# Nanobody replacements against a Yersinia TfoX-domain protein

The target is the TfoX N-terminal domain-containing protein from Yersinia enterocolitica.

Target sequence: MKKVSEHKIMQARCRFDFLGQITVRSQFGGYGLLANNIMFAVVSEGELYLRANDLVENLFRTRGMVNLVYAKRGLPVSLRYYWVDSALWEDDLALRHFAKQSYKGAKSEVLSKKVPGSFEGFTQS

Starting nanobody, numbered sequentially like the target: QVQLQESGGGSVQAGGSLRLSCVASGSTSGIIQMDWYRQAPGKQRELVAGIDIGGETVYGDFVKGRFTISRDNAKNTVYLQMDSLKPEDTAVYYCAAVVRPSMFRMEKYWGHGTQVTVSS

Structure prediction before any mutation:
């Protein structure tokens, strides 16, 4: 783990413990943050990104947040993880609100995949 | 480094229009999005509009179709057309550029701002 990411992860664990038990899982290119075993954020190269879904993405975009994009075989792949810049990081009330919405959206998405008639989301790989 | 210079601000009567411009210079090849923000005295800076490299746009809720962001790729310039201006739109308007120097790094650069004053 890079030192700059270690520091951000330590801060995030403290700031987001109101969501529940915070655990960390290695992700390709970074570290996933989970609350109650539900991933809601990623830390990569010392930067924090909040997970989004259809329910919260507009909230993030209208705040001016920009999503994470990576290159796969030279083609851009948009990830539904939105950058927490320094302005948002310093705004404790807003950050707590956005993290809570990210978590609620992620939790809702996990639960809805077990609803009869809308069964989807199992990866087969 | 990216430098941003706003222009086109000024005073206008309510109901009027203004067109803001922001020119990006320096290491502009890494820019993935350019935005307009505004900040009124005593208030937090808020997003007005953004446009990404693919041309997709986002607007703050208060815009309600009154403003339009556009981009001239050849000039590294973004514009904000502001119509049906209200006194509540009085603010300093800032240009911002989001740059991705590596796969998981992002940086944001800010212009110096241009004053827009809308009188009733």
């Amino acid at each position: 783990m890079k030192k700059v990411s270690e520091h951000k992860i330590m801060q995030a664990r403290c700031r987001f413990d109101f969501l529940g038990q915070i655990t960390v899982r290695s992700q390709f290119g970074g570290y996933g943050l989970l609350a109650n075993n539900i991933m809601f954020a990623v830390v990569s190269e010392g930067e924090l990104y909040l997970r989004a879904n259809d329910l919260v993405e507009n909230l993030f975009r209208t705040r001016g947040m920009v999503n994470l994009v990576y290159a796969k075989r030279g083609l851009p792949v948009s990830l539904r993880y939105y950058w927490v810049d320094s302005a948002l990081w310093e705004d404790d009330l807003a950050l707590r609100h956005f993290a809570k919405q990210s978590y609620k959206g992620a939790k809702s998405e996990v639960l809805s995949k077990k609803v009869p008639g809308s069964f989807e989301g199992f990866t087969q790989s | 480094q990216v430098q941003l210079q706003e222009s086109g601000g000024g005073s206008v009567q309510a109901g009027g229009s203004l067109r803001l411009s922001c020119v990006a210079s320096g290491s502009t090849s890494g820019i993935i999005q350019m935005d307009w923000y505004r900040q009124a005295p005593g208030k937090q800076r808020e997003l007005v509009a953004g446009i990404d490299i693919g041309g997709e746009t986002v607007y703050g809720d208060f815009v309600k179709g009154r403003f339009t962001i556009s981009r001239d790729n050849a000039k590294n310039t973004v514009y904000l057309q502001m119509d049906s201006l209200k006194p509540e739109d009085t603010a300093v308007y800032y240009c911002a550029a989001v740059v991705r120097p590596s796969m998981f790094r992002m940086e944001k650069y800010w212009g110096h701002g241009t004053q827009v004053t809308v009188s009733s």

Every structure and outcome here is a computed prediction, with no laboratory measurement behind it.

## K108Y

True or false: K108Y strengthens binding to the target.

Prediction: False; modelled binding gets far weaker. In the starting design, our first template, CDR3 residue Lys108 lies against the target's Trp83 and forms a salt bridge with its Asp85. Tyrosine offers a ring for the tryptophan but no charge for the aspartate, and the variant cannot be placed reliably on the target. The missing charge is a plausible cause, as is the ring's bulk.

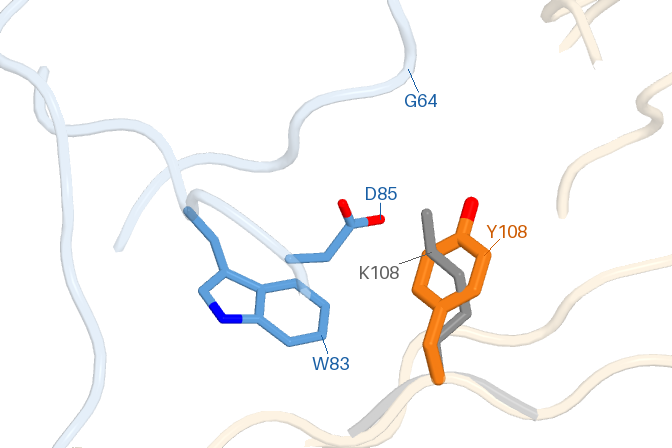
K108Y is laid onto the earlier design's pose, with the old side chain gray, the new one orange, and target residues Gly64, Trp83 and Asp85 blue. In every panel, a dashed line is a polar contact in that particular model; only those that persist from model to model count as bonds in the text.

## K108R

Is K108R a good idea or a bad idea for binding?

Prediction: A good idea; expected affinity rises. Arg108 keeps lysine's contacts with the target's Trp83 and Asp85 and adds a hydrogen bond to the backbone of target Gly64. Its broad guanidinium group can donate hydrogen bonds in several directions, which probably explains the gain. Elsewhere, the binder's Phe104 picks up target Phe122. This variant becomes the template.

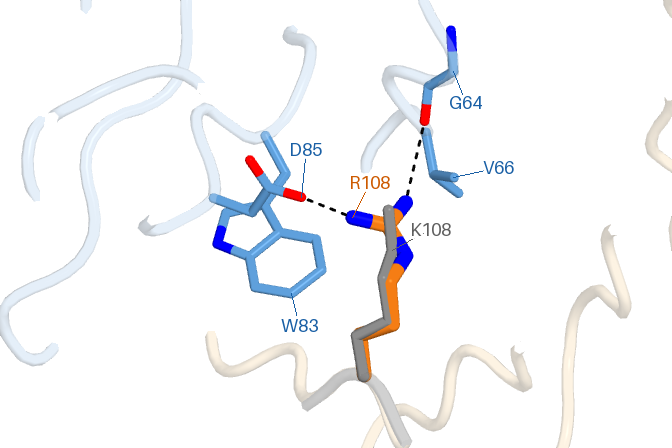
K108R is shown with target residues Gly64, Val66, Trp83 and Asp85.

## R105L

Compare the R105L variant with the template: which binds the target more tightly?

Prediction: The template does. Its Arg105, in CDR3, rests against target Glu45, whereas leucine meets target Glu47 instead. A hydrocarbon side chain beside these acids offers nothing to balance their charge, and a new contact between binder Phe104 and target Tyr70 apparently does not compensate. Arg105 stays.

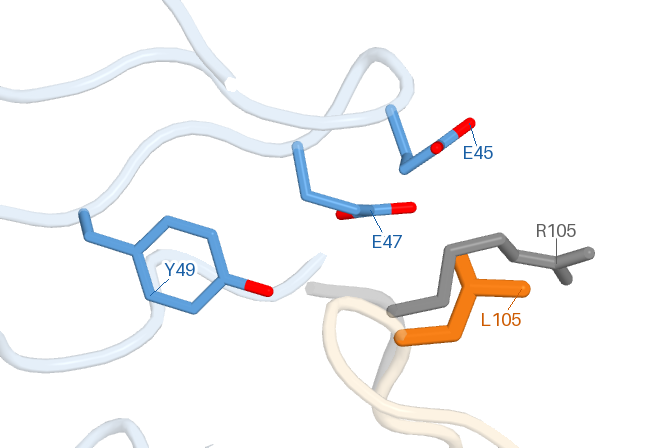
R105L is shown with target residues Glu45, Glu47 and Tyr49.

## Q33R + R100K + M103L

Say we engineer Q33R + R100K + M103L into the binder. Gain, loss, or no real change in binding?

Prediction: A gain. In CDR1, Gln33 only grazes target Val66 in the template, while the longer Arg33 settles against it. In CDR3, Arg100 lies along target Val69 and hydrogen-bonds to its backbone, but Lys100 only brushes that residue and neighboring Leu68. Leu103 preserves methionine's hydrophobic contact with target Tyr70, and the binder's Val98 loses touch with target Val66.

The closer fit at position 33 may help, but no single replacement can take the credit. All three enter the template.

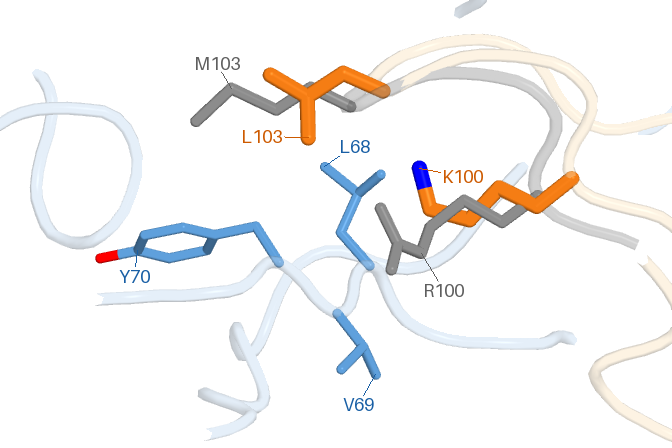
M103L and R100K are shown with target residues Leu68, Val69 and Tyr70.

## R33I

True or false: R33I would cost the binder some of its binding to the target.

Prediction: True; much of the modelled binding is lost. Arg33 leans on target Val66, so a hydrophobic replacement might seem natural, yet isoleucine leaves no dependable bound arrangement. The position may need the reach or polar tip that arginine and glutamine offer. The template keeps Arg33.

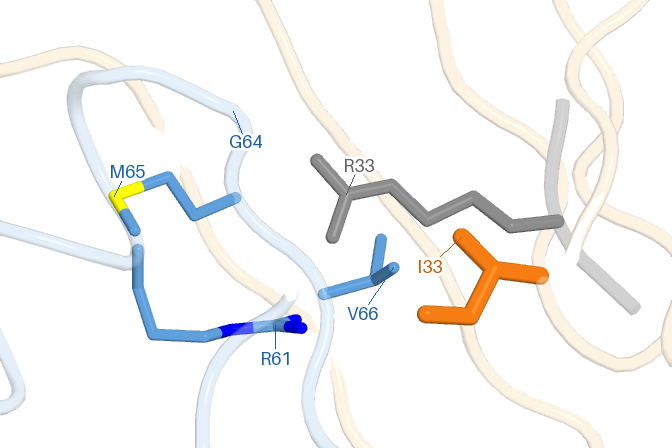
R33I is shown with target residues Arg61, Gly64, Met65 and Val66.

## S102A

What is the call on S102A: keep, cut, or indifferent?

Prediction: Cut; computed binding worsens. Ser102 in CDR3 hydrogen-bonds to target Glu45, while alanine lacks the hydroxyl and makes no lasting contact. The binder's Phe104 and Arg105 also lose Glu45, and its Leu103 leaves target Tyr70.

Contacts appear elsewhere, from binder Ile53 to target Val69 and Pro76 and from binder Val98 to target Val66. The pattern suggests that the serine helps seat this stretch of CDR3, and Ser102 is retained.

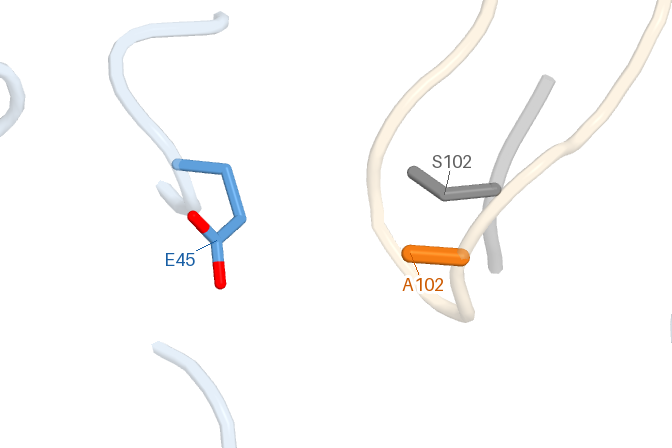
S102A is shown with target residue Glu45.

## P101L

True or false: P101L strengthens binding to the target.

Prediction: True; predicted binding improves. Neither proline nor leucine at this CDR3 position touches the target consistently, so direct contacts do not explain the result. Nearby, binder Met106 gains target Tyr49, while binder Phe104 loses target Phe122. Removing proline's backbone constraint may let the loop settle differently. Leu101 joins the template.

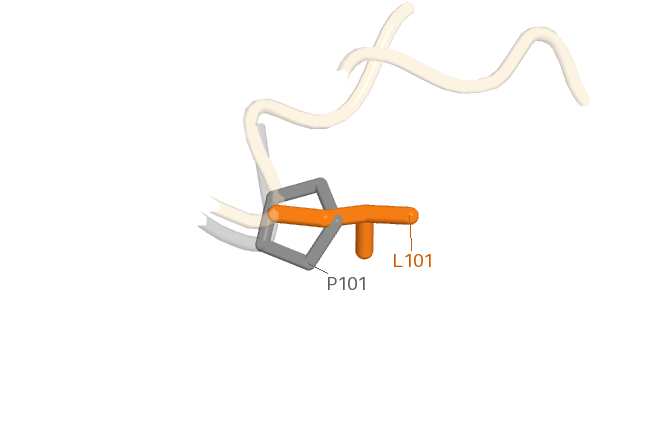
P101L is shown with no target residue close enough to be drawn.

## R105K

Would R105K be a good idea or a bad idea for binding?

Prediction: Neither, really; expected binding holds steady. In the current template, Arg105 touches the target's Glu45 and Glu47 and forms a salt bridge with the latter. Lysine preserves that bridge. Binder Phe104 gains a backbone hydrogen bond to target Glu45, while binder Met106 loses target Tyr49.

Set beside R105L, this suggests that positive charge matters more here than arginine's particular shape. The template is unchanged.

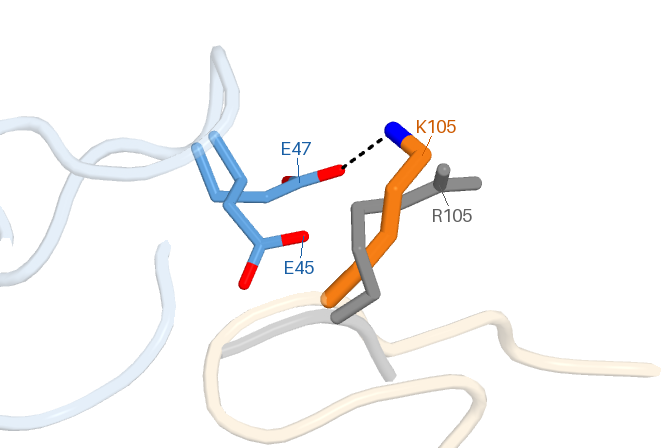
R105K is shown with target residues Glu45 and Glu47.

## R33L

Which binds the target more tightly, the R33L variant or the template?

Prediction: The template, by a wide margin. With leucine in place of the arginine that lies against target Val66, no convincing complex emerges. Leucine branches farther from the backbone than isoleucine, so branch position alone is unlikely to explain the two results. Both are shorter than arginine and wholly nonpolar. Arg33 stays.

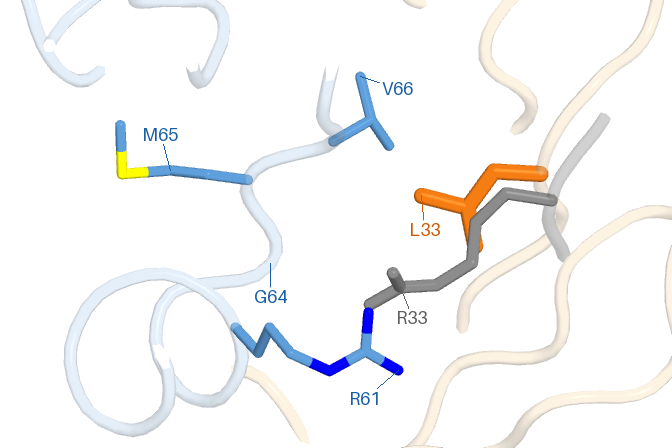
R33L is shown with target residues Arg61, Gly64, Met65 and Val66.

## F104N + E107S + R108T

Suppose we build F104N + E107S + R108T into CDR3. Does binding gain, lose, or stay level?

Prediction: A large loss. In the template, Phe104 nestles among the target's Gly29, Ser44, Glu45 and Leu68, with a backbone hydrogen bond to its Tyr49. Glu107 only skims target Trp83, while Arg108 engages that tryptophan along with target Gly64 and Asp85.

The variant has no trustworthy placement. Asparagine gives up the aromatic surface and threonine gives up charge and reach, making both likely contributors, although the three effects cannot be separated. None is carried forward.

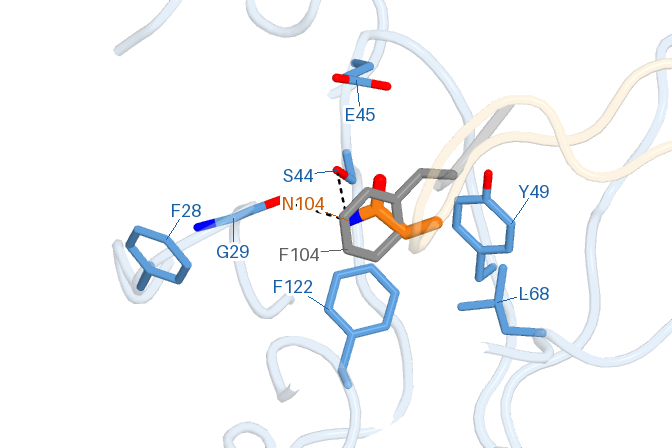
F104N is shown with target residues Phe28, Gly29, Ser44, Glu45, Tyr49, Leu68 and Phe122.

## F104Y

True or false: F104Y would cost the binder some of its binding.

Prediction: False; modelled binding is retained at about the same level. Tyr104 keeps phenylalanine's contacts and also reaches target Phe122. Both it and binder Arg105 gain backbone hydrogen bonds to target Glu45. The site seems to accept either aromatic ring, and the extra contacts bring no clear advantage. Phe104 remains.

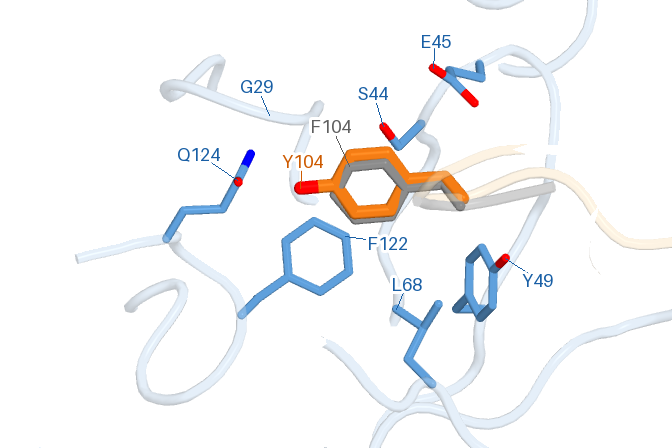
F104Y is shown with target residues Gly29, Ser44, Glu45, Tyr49, Leu68, Phe122 and Gln124.

## K100Y + S102N + F104Y

Keep, cut, or indifferent: what is the call on K100Y + S102N + F104Y?

Prediction: Cut; computed binding worsens sharply. Lys100 hydrogen-bonds to the backbone of target Val69 in this template. Tyr100 keeps that bond and adds packing against target Leu68 and Val69, but Asn102 loses serine's bond to target Glu45. Tyr104 holds its backbone bond to target Tyr49 and touches target Phe122, yet leaves phenylalanine's other partners. Binder Met106 also loses Tyr49.

Since F104Y alone is tolerated, suspicion falls on the other replacements or on the combination. Losing the serine's bond would echo S102A, but that is not isolated here. The template stands.

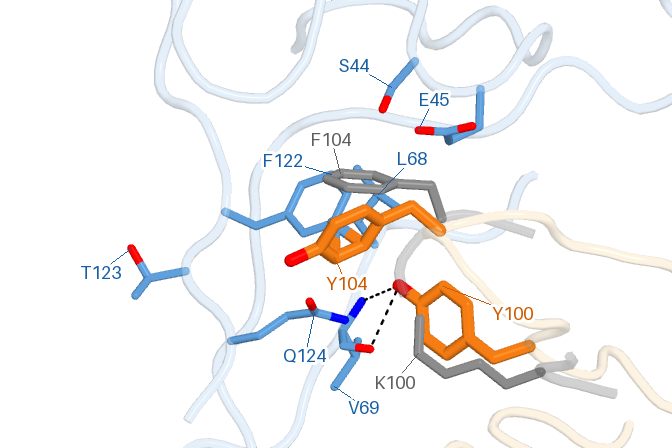
F104Y and K100Y are shown with target residues Ser44, Glu45, Leu68, Val69, Phe122, Thr123 and Gln124.

## V98L

True or false: V98L tightens the binder's hold on the target.

Prediction: False; expected binding gets weaker. Val98 in CDR3 sits against target Trp83. The larger leucine touches both that residue and target Val66, but binder Arg108 loses its own contact with Trp83. Leucine may crowd a more useful neighbor away from the ring, so Val98 is kept.

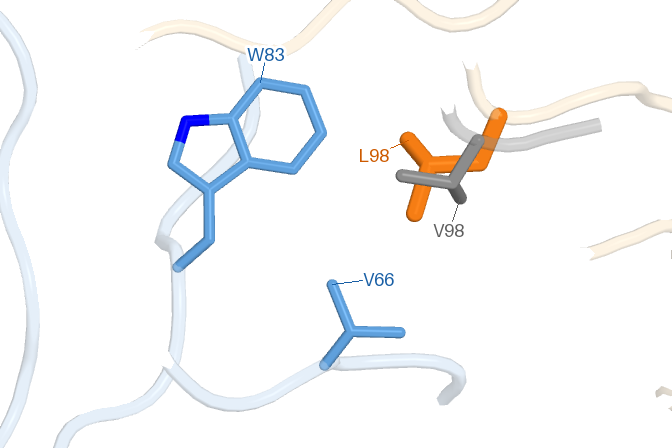
V98L is shown with target residues Val66 and Trp83.

## L103I

Is L103I good or bad for binding?

Prediction: Neither; modelled affinity is about the same. Leu103 in CDR3 rests on target Tyr70, whereas isoleucine makes only glancing contact with it and with target Leu68. Close packing at this position therefore seems dispensable. The template keeps leucine.

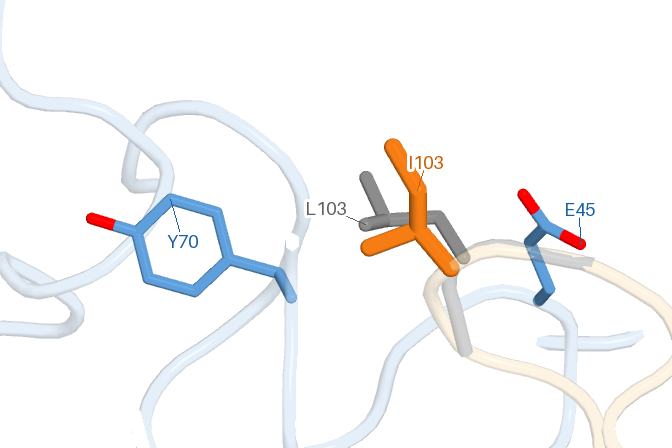
L103I is shown with target residues Glu45 and Tyr70.

## Y59S

Set the Y59S variant beside the template: which binds more tightly?

Prediction: Neither; they look equivalent. Tyr59 in CDR2 only just reaches Thr62 on a target helix, and the much smaller serine does likewise. The ring appears to contribute little at this margin of the interface. Tyr59 stays.

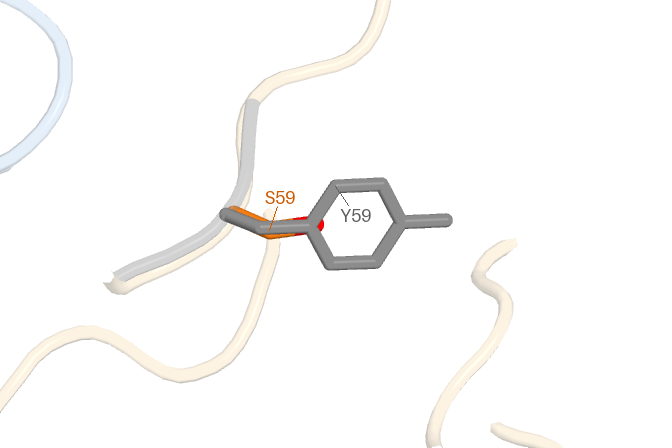
Y59S is shown with no target residue close enough to be drawn.

## What this target wants from a binder

The best design carries Q33R + R100K + P101L + M103L + K108R. It is predicted to bind far better than the starting nanobody, with a confidently modelled interface.

Final sequence: QVQLQESGGGSVQAGGSLRLSCVASGSTSGIIRMDWYRQAPGKQRELVAGIDIGGETVYGDFVKGRFTISRDNAKNTVYLQMDSLKPEDTAVYYCAAVVKLSLFRMERYWGHGTQVTVSS

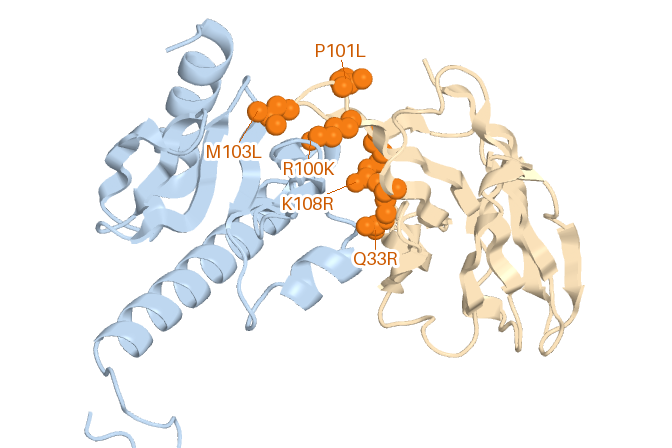
The whole final complex shows the target in pale blue and the binder in pale orange, with side chains that differ from the start as orange spheres.

The predictions favor an interface carried mainly by CDR3, with polar partners for the target's acids. Binder position 108 does best with arginine, which spans target Gly64, Trp83 and Asp85. Position 105 suits either arginine or lysine beside target Glu47, and position 102 favors serine's hydroxyl for target Glu45.

For packing, they favor phenylalanine or tyrosine at binder position 104, compact valine at 98, and arginine at 33 against target Val66. Leucine is preferred to proline at 101, probably indirectly, while 103 and 59 tolerate the replacements tried alone.

Other modelled contacts are not tested individually. Binder Lys100 bonds to the backbone of target Val69, and binder Met106 lies against target Tyr49 and Trp83. Binder Leu47, Glu56 and Val58 meet the target's helical Arg61–Arg63 stretch, and binder Gln44 hydrogen-bonds to target Asp91.

The predictions argue against branched hydrophobic residues at binder position 33, trading away the charge at 105 or 108, removing the hydroxyl at 102, and enlarging 98. An added contact is no guarantee of a gain, especially when a neighbor loses one in exchange.